Engineer: What surface does this nanobody cover? The target is a tyrosine specific protein phosphatases domain-containing protein from Chloroflexota, possibly just one domain of it.

Target: MEHVYWVWNDLLAGRSGPTRAPWNAQTLYAGGIRAVVSLAQEVNVEDLTAYGILHYRGEFPPLSLFSEGMRKAFIYMALPVWRFIDTQVTAGKPTLVHCFAGQDRTGVILSGYLVTYQGLDPEKAIAQVRAVNPLVMREEGYEATVHLLSPNKLPDPRTLL

Starting nanobody: QVQLQESGGGLVQAGGSLRLSCAASGSGITLLNAGWYRQAPGKLRELVAAIDSKGITDYADSVKGRFTISRDNAKNTVYLQMNSLKAEDTAVYYCNAWIARNGLASFYWGQGTQVTVSS

This is the structural model for those sequences.
Amino acid sequence: MEHVYWVWNDLLAGRSGPTRAPWNAQTLYAGGIRAVVSLAQEVNVEDLTAYGILHYRGEFPPLSLFSEGMRKAFIYMALPVWRFIDTQVTAGKPTLVHCFAGQDRTGVILSGYLVTYQGLDPEKAIAQVRAVNPLVMREEGYEATVHLLSPNKLPDPRTLL
Amino acid sequence: QVQLQESGGGLVQAGGSLRLSCAASGSGITLLNAGWYRQAPGKLRELVAAIDSKGITDYADSVKGRFTISRDNAKNTVYLQMNSLKAEDTAVYYCNAWIARNGLASFYWGQGTQVTVSS
């Protein structure tokens, strides 16, 4: 599977989106992918469910996260995404996360899952994702967003405003 | 149901001004963050300005000093004041907003409003 980078066992991976780098749903399924999380709106995306792949769509804006308010709002939107990922991962279903480039929005979602559900410190989670894709979270505020999270704990949504 | 409605676009002479508005409607909504993007024909959509829930802003370099994003939380409305307009500012302008409702947040796009700057 081209452009796929695995961040946690054979269960969680990232990738660039299909508009930037086309994929083939049958190839994804044959490679073990059972769920896809789309963080960006993509044109001409195949119906993944026709190939036995569960598809979660949760568009995130391609913005710099220049303030704490931007970073907290990102986390607020990420809460249901992390719950979805954990549901698939605990069921043994390999899950692929992407945005357009597979770097900033994807990097925070992958790292944040490792922190909140797998108990890594933010620094260790970021390092684990960067070990397989050193380009993740280079845009302003994305790395800092991961540092707002605590191991094995989802933030109370009321604190994120 | 949440909707975003842009207004205020149109034809303006270079050096002129326009004020765009983006009103969010829906029961029980809280406007978190918002932004303005623009897209000229044959080009990628680009960020113009963004504003967070506390009023902290950021701007594309090409519009700094000329454009001002602001918000009116009582009206759930975001504005883009565009001054000293140039031909290069001609584009469709889209607002976006992060809106919380019933303990969840979603990201919404408006339909866009055309801004045309004549020389």
């Amino acid at each position: 599977m081209e452009h796929v980078y695995w961040v946690w066992n054979d269960l969680l991976a990232g990738r660039s989106g299909p508009t930037r780098a086309p994929w083939n749903a049958q190839t994804l399924y044959a490679g073990g992918i059972r769920a896809v999380v789309s963080l960006a709106q993509e044109v001409n995306v195949e119906d993944l469910t026709a190939y036995g792949i569960l598809h979660y769509r949760g568009e995130f804006p391609p913005l710099s996260l220049f303030s704490e308010g931007m970073r907290k709002a990102f986390i607020y939107m990420a809460l249901p995404v992390w719950r979805f990922i954990d549901t698939q991962v605990t069921a043994g279903k390999p899950t692929l996360v992407h945005c357009f480039a597979g770097q900033d929005r994807t990097g925070v979602i992958l790292s944040g899952y490792l922190v909140t559900y797998q108990g890594l410190d933010p620094e260790k989670a970021i390092a684990q994702v960067r070990a397989v894709n050193p380009l993740v979270m280079r845009e302003e505020g994305y790395e800092a967003t991961v540092h707002l999270l605590s191991p094995n704990k989802l933030p109370d949504p009321r604190t994120l405003l | 149901q949440v909707q975003l409605q842009e207004s205020g676009g149109g034809l303006v002479q270079a050096g002129g001004s326009l004020r765009l508005s983006c009103a969010a409607s829906g029961s029980g909504i809280t406007l978190l963050n918002a932004g303005w993007y623009r897209q000229a024909p044959g080009k990628l959509r680009e960020l113009v300005a963004a504003i967070d829930s506390k009023g902290i802003t950021d701007y594309a370099d090409s519009v700094k000093g000329r454009f001002t994003i602001s918000r009116d939380n009582a009206k759930n409305t975001v504005y883009l004041q565009m001054n000293s307009l140039k031909a290069e500012d001609t584009a469709v302008y889209y607002c976006n907003a992060w809106i919380a409702r019933n303990g969840l947040a979603s990201f919404y796009w408006g339909q866009g409003t055309q801004v045309t700057v004549s020389s």

Analyst: It covers a largely hydrophobic patch, formed by a target loop from E59 to S67, the following helix from G69 to M77, and the terminal L161. Numbering is sequential along each chain, with no antibody scheme. The binder's framework and CDR2 meet the loop, CDR1 reaches the helix and L161, and CDR3 spans loop and helix. Every structure here, and every gain, loss or unchanged result, is computed rather than measured.

Engineer: Call the best design at each point the template. What happens in the first trial, with D52F and T57L in CDR2?

Analyst: Predicted affinity falls sharply. Binder D52 hydrogen-bonds to target S67 and lies against G69 and M70, while binder T57 only grazes target F66. The variant cannot be placed reliably. Phenylalanine cannot make that hydrogen bond and may crowd the start of the helix, though T57L could also contribute.

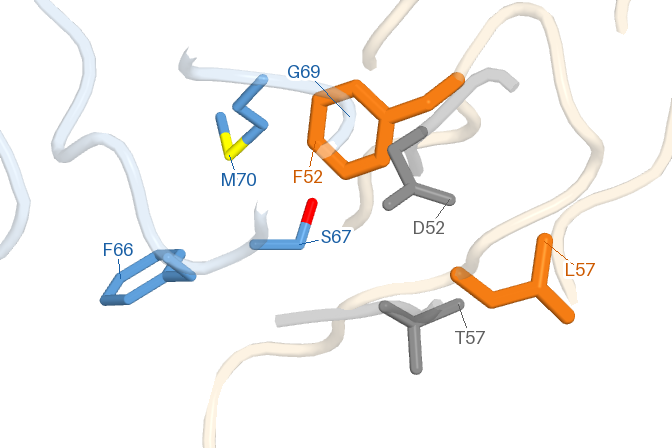
D52F and T57L near target F66, S67, G69 and M70, with old side chains gray, new ones orange and target residues blue. In every panel, a dashed line is a polar contact in that particular model; the description keeps to bonds found in a majority of the models.

Engineer: What about A100V and F107M in CDR3?

Analyst: They are predicted to improve binding, and both enter the template. V100 rests on target Y76, as alanine did. Flexible M107 keeps the phenylalanine's contacts with target E59, F60 and P61 but loses M77, and binder Y37 leaves target L63. These contacts don't explain the gain.

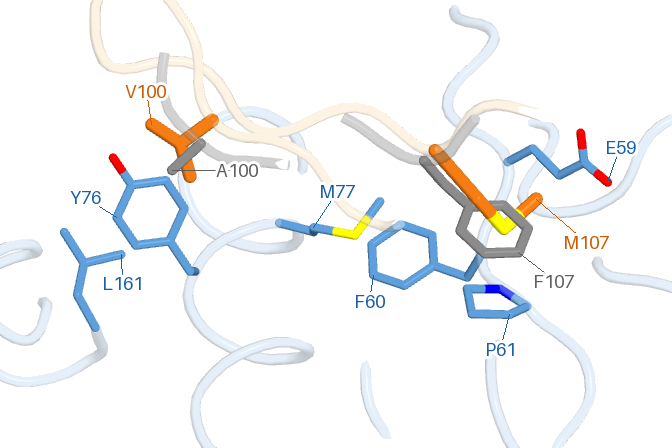
F107M and A100V with target E59, F60, P61, Y76, M77 and L161.

Engineer: And I56L in CDR2 with S106N in CDR3?

Analyst: Computed binding goes down a long way. L56 keeps the isoleucine's contact with target S67 but loses F66, and N106 gives up a faint touch on target M77. Binder M107 and W109 also trade target E59 for Q41, with M107 losing F60 too. The loop may be less well held, but neither mutation is isolated.

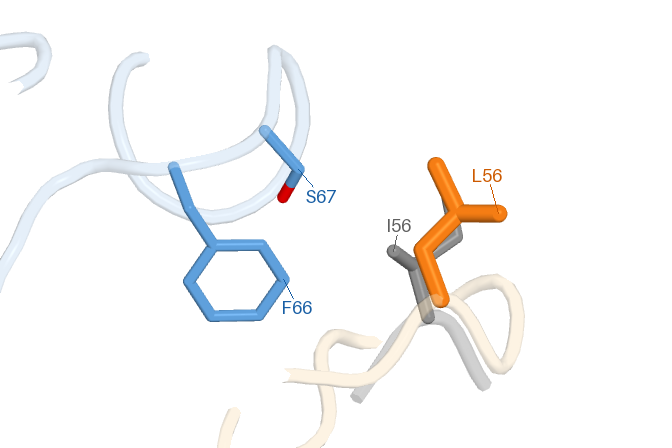
I56L beside target F66 and S67.

Engineer: How do W98F and V100D, both in CDR3, fare?

Analyst: Predicted affinity rises, so both are kept. The smaller ring at 98 stays on target A73 and M77, exchanging P61 and F74 for Y76 and L161. D100 leaves target Y76 and only brushes L161. The backbone hydrogen bond to Y76 passes from binder G103 to A105, binder N33 bonds to the target's G69 backbone, and binder L44 meets target F100. CDR3 may sit better on the helix this way.

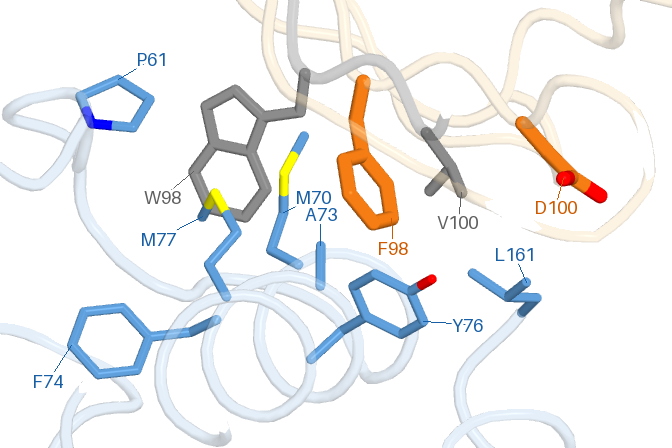
W98F and V100D among target P61, A73, F74, Y76, M77 and L161.

Engineer: Suppose F98W and M107F restore the original aromatics.

Analyst: That is predicted to impair binding severely. W98 returns to target P61 and F74 at the expense of Y76 and L161. F107 holds target P61 but lacks the methionine's contact with M77. The loss may reflect poorer coverage of that end of the helix.

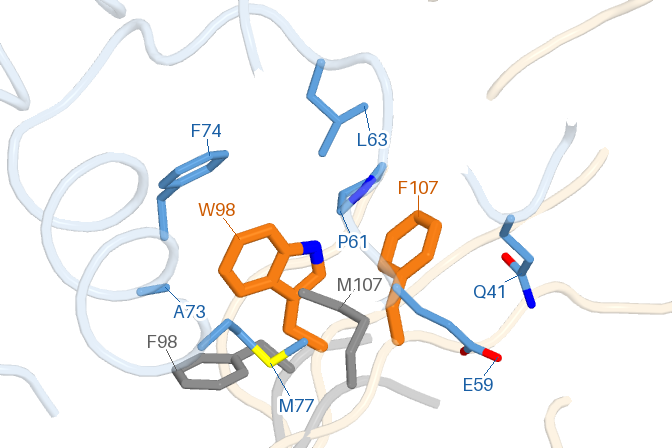
F98W and M107F with target P61, A73, F74 and M77.

Engineer: What do N33S in CDR1 and L104M in CDR3 do?

Analyst: Predicted affinity is much lower, with no dependable bound arrangement. Binder N33 hydrogen-bonds to the backbone of target G69 and leans on M70, whereas binder L104 hardly reaches target Y76. Serine may be too short to make that bond.

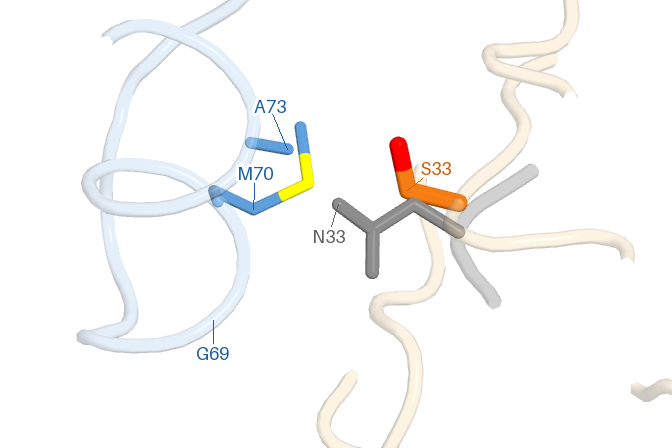
N33S near target G69, M70 and A73.

Engineer: How about D52N with F98V?

Analyst: The pair is predicted to be very harmful, and the binder's placement becomes uncertain. D52N removes the charge from the partner of target S67, while F98V removes the ring lying across target A73, Y76, M77 and L161. Either could be responsible.

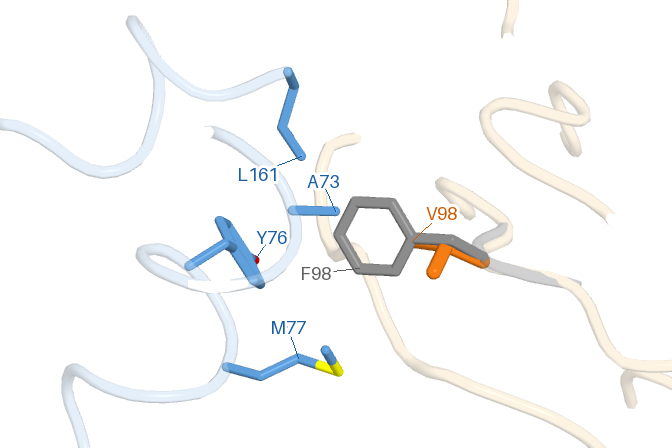
F98V laid onto the template's pose, with target A73, Y76, M77 and L161.

Engineer: And N33D with I56L?

Analyst: Computed binding goes down steeply, leaving no trustworthy pose. Aspartate matches asparagine in size but lacks its hydrogen-bond donor, which the backbone of target G69 may need. I56L also alters a side chain resting on target F66 and S67, so the cause is unsettled.

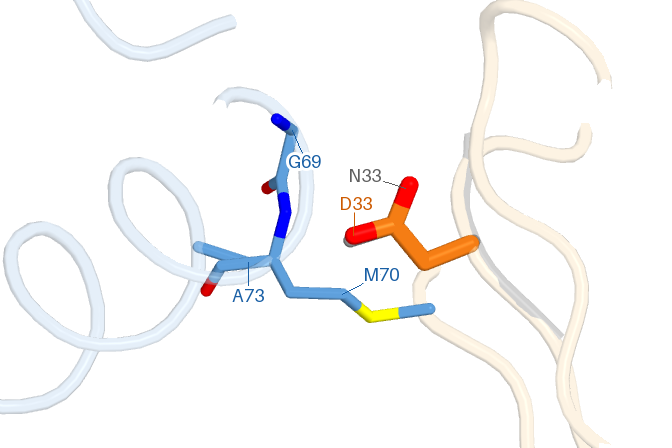
N33D laid onto the template's pose, with target G69, M70 and A73.

Engineer: What does I56L do alongside M107W?

Analyst: Predicted affinity is higher, and both join the template. W107 keeps target P61 and M77 and adds F60, plausibly because its broad ring bridges loop and helix. L56 only skims target F66 and S67, where isoleucine sat closely. Binder L44, L47 and S106 gain contacts with target E42, S64 and M77, respectively. Leucine at 56 is thus acceptable in this setting, though its own effect is unknown.

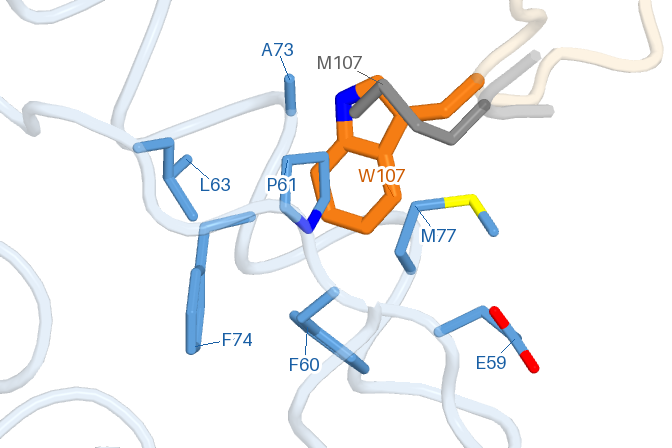
M107W with target E59, F60, P61 and M77.

Engineer: What comes of F98A and D100L?

Analyst: Predicted affinity falls. A98 retains just a trace of contact with target M77, losing the ring's hold on A73, Y76 and L161. L100, like the aspartate, scarcely meets target L161, so its hydrophobic bulk seems to offer little compensation.

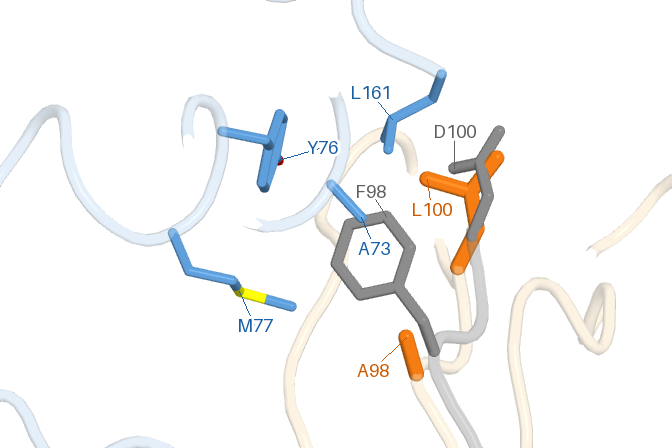
F98A and D100L with target A73, Y76, M77 and L161.

Engineer: And I51L with D52T, in CDR2?

Analyst: They are predicted to impair binding greatly, and no reliable complex emerges. Binder I51 is marginal to target F66, while D52 supplies the hydrogen bond to target S67. Threonine is polar, but may lack the reach or charge to substitute.

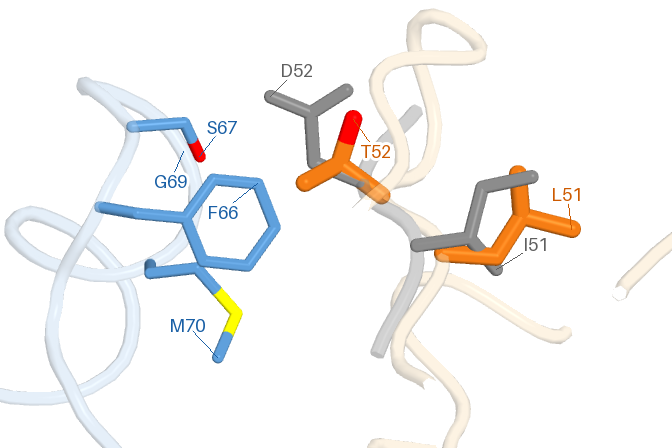
D52T and I51L near target F66, S67, G69 and M70.

Engineer: What about F98W with S106R?

Analyst: Computed binding goes down markedly. W98 keeps target A73, Y76 and M77 but loses L161, as do binder L32 and A105. R106 loses the serine's contact with target M77 and finds no stable partner. Both returns to tryptophan cost position 98 its L161 contact, suggesting a poorer fit, although each comes with another mutation.

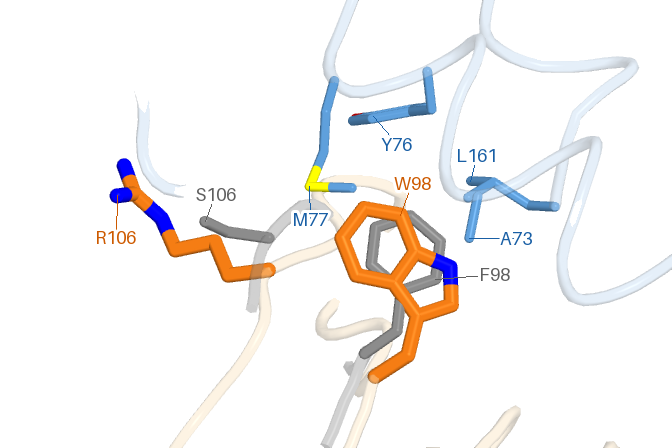
F98W and S106R with target A73, Y76, M77 and L161.

Engineer: How does the trial of D52W and D58E in CDR2 turn out?

Analyst: Predicted affinity is far lower, and the pose is unresolved. In the template, D52 bonds to target S67, while D58 bonds to target S64 and lies against F66. A bulky indole and a longer acid could each disrupt this close polar fit.

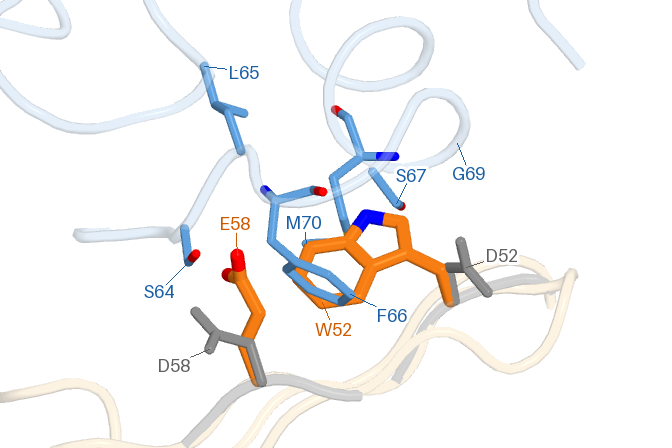
D52W and D58E laid onto the template's pose, with target S64, F66, S67, G69 and M70.

Engineer: And L56E with D58G?

Analyst: This pair is predicted to be harmless, with binding about level, so the template stays. E56 settles against target S67, which leucine only skimmed. G58 loses the bond to target S64 and most of the F66 contact. Either D58 is dispensable or E56 offsets its loss.

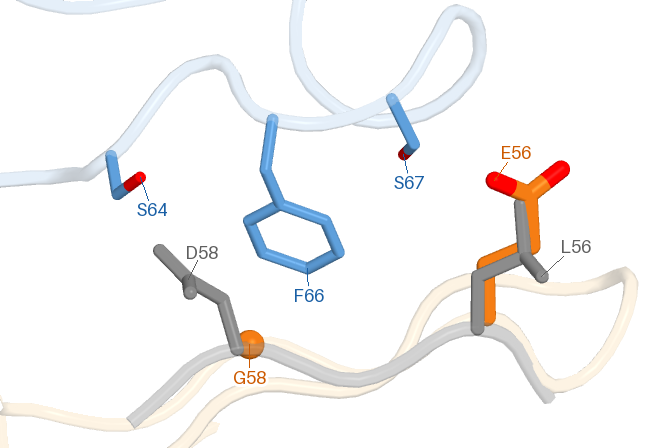
L56E and D58G beside target S64, F66 and S67.

Engineer: What about N33S with L56F?

Analyst: Computed binding goes down. S33 loses the bond to the target's G69 backbone and nearly all contact with M70. F56, despite its ring, only grazes target F66. This again suggests that serine is too short at 33, without ruling out a cost from L56F.

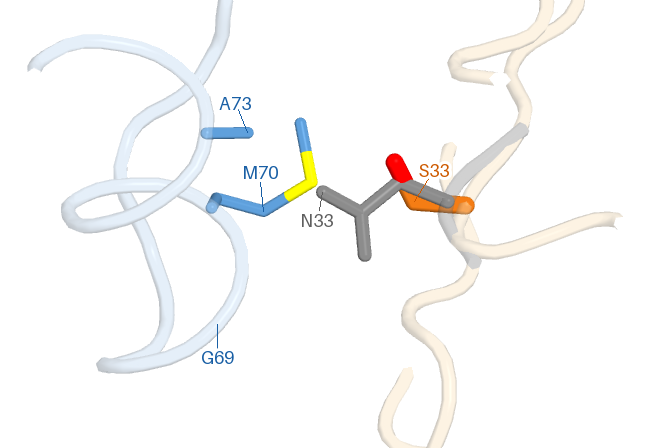
N33S with target G69, M70 and A73.

Engineer: Which design is best overall?

Analyst: The one carrying I56L, W98F, A100D and F107W relative to the start. Its predicted affinity is far higher than the starting nanobody's, and its interface is modelled with confidence.

Final nanobody: QVQLQESGGGLVQAGGSLRLSCAASGSGITLLNAGWYRQAPGKLRELVAAIDSKGLTDYADSVKGRFTISRDNAKNTVYLQMNSLKAEDTAVYYCNAFIDRNGLASWYWGQGTQVTVSS

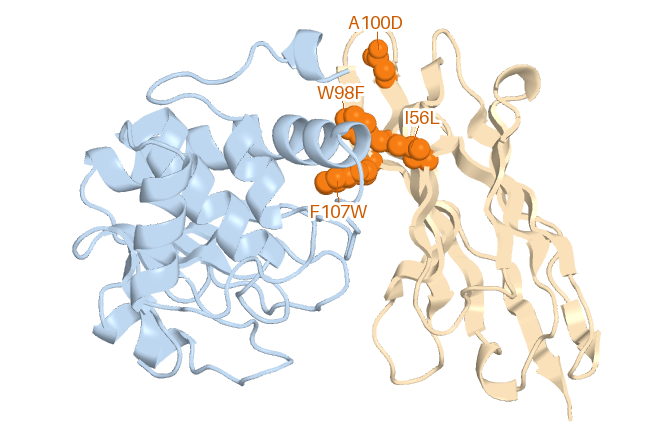
The whole final complex, with the target pale blue, the binder pale orange and side chains that differ from the start as orange spheres.

Engineer: So what does this target want from a binder?

Analyst: The predictions favor well-fitted aromatics in CDR3: phenylalanine at 98 against target A73, Y76, M77 and L161, and tryptophan at 107 across target F60, P61 and M77. They also favor keeping two short polar side chains, N33 for the target's G69 backbone and D52 for its S67, with framework Y37, L44, L47 and W109 covering the target's loops. Binder positions 56 and 58 appear more forgiving, and D100 makes little direct contact.

They disfavor replacing N33 or D52, even conservatively, and either shrinking F98 to a small aliphatic residue or enlarging it to tryptophan. Since the mutations all come in pairs, each single-position preference remains an inference.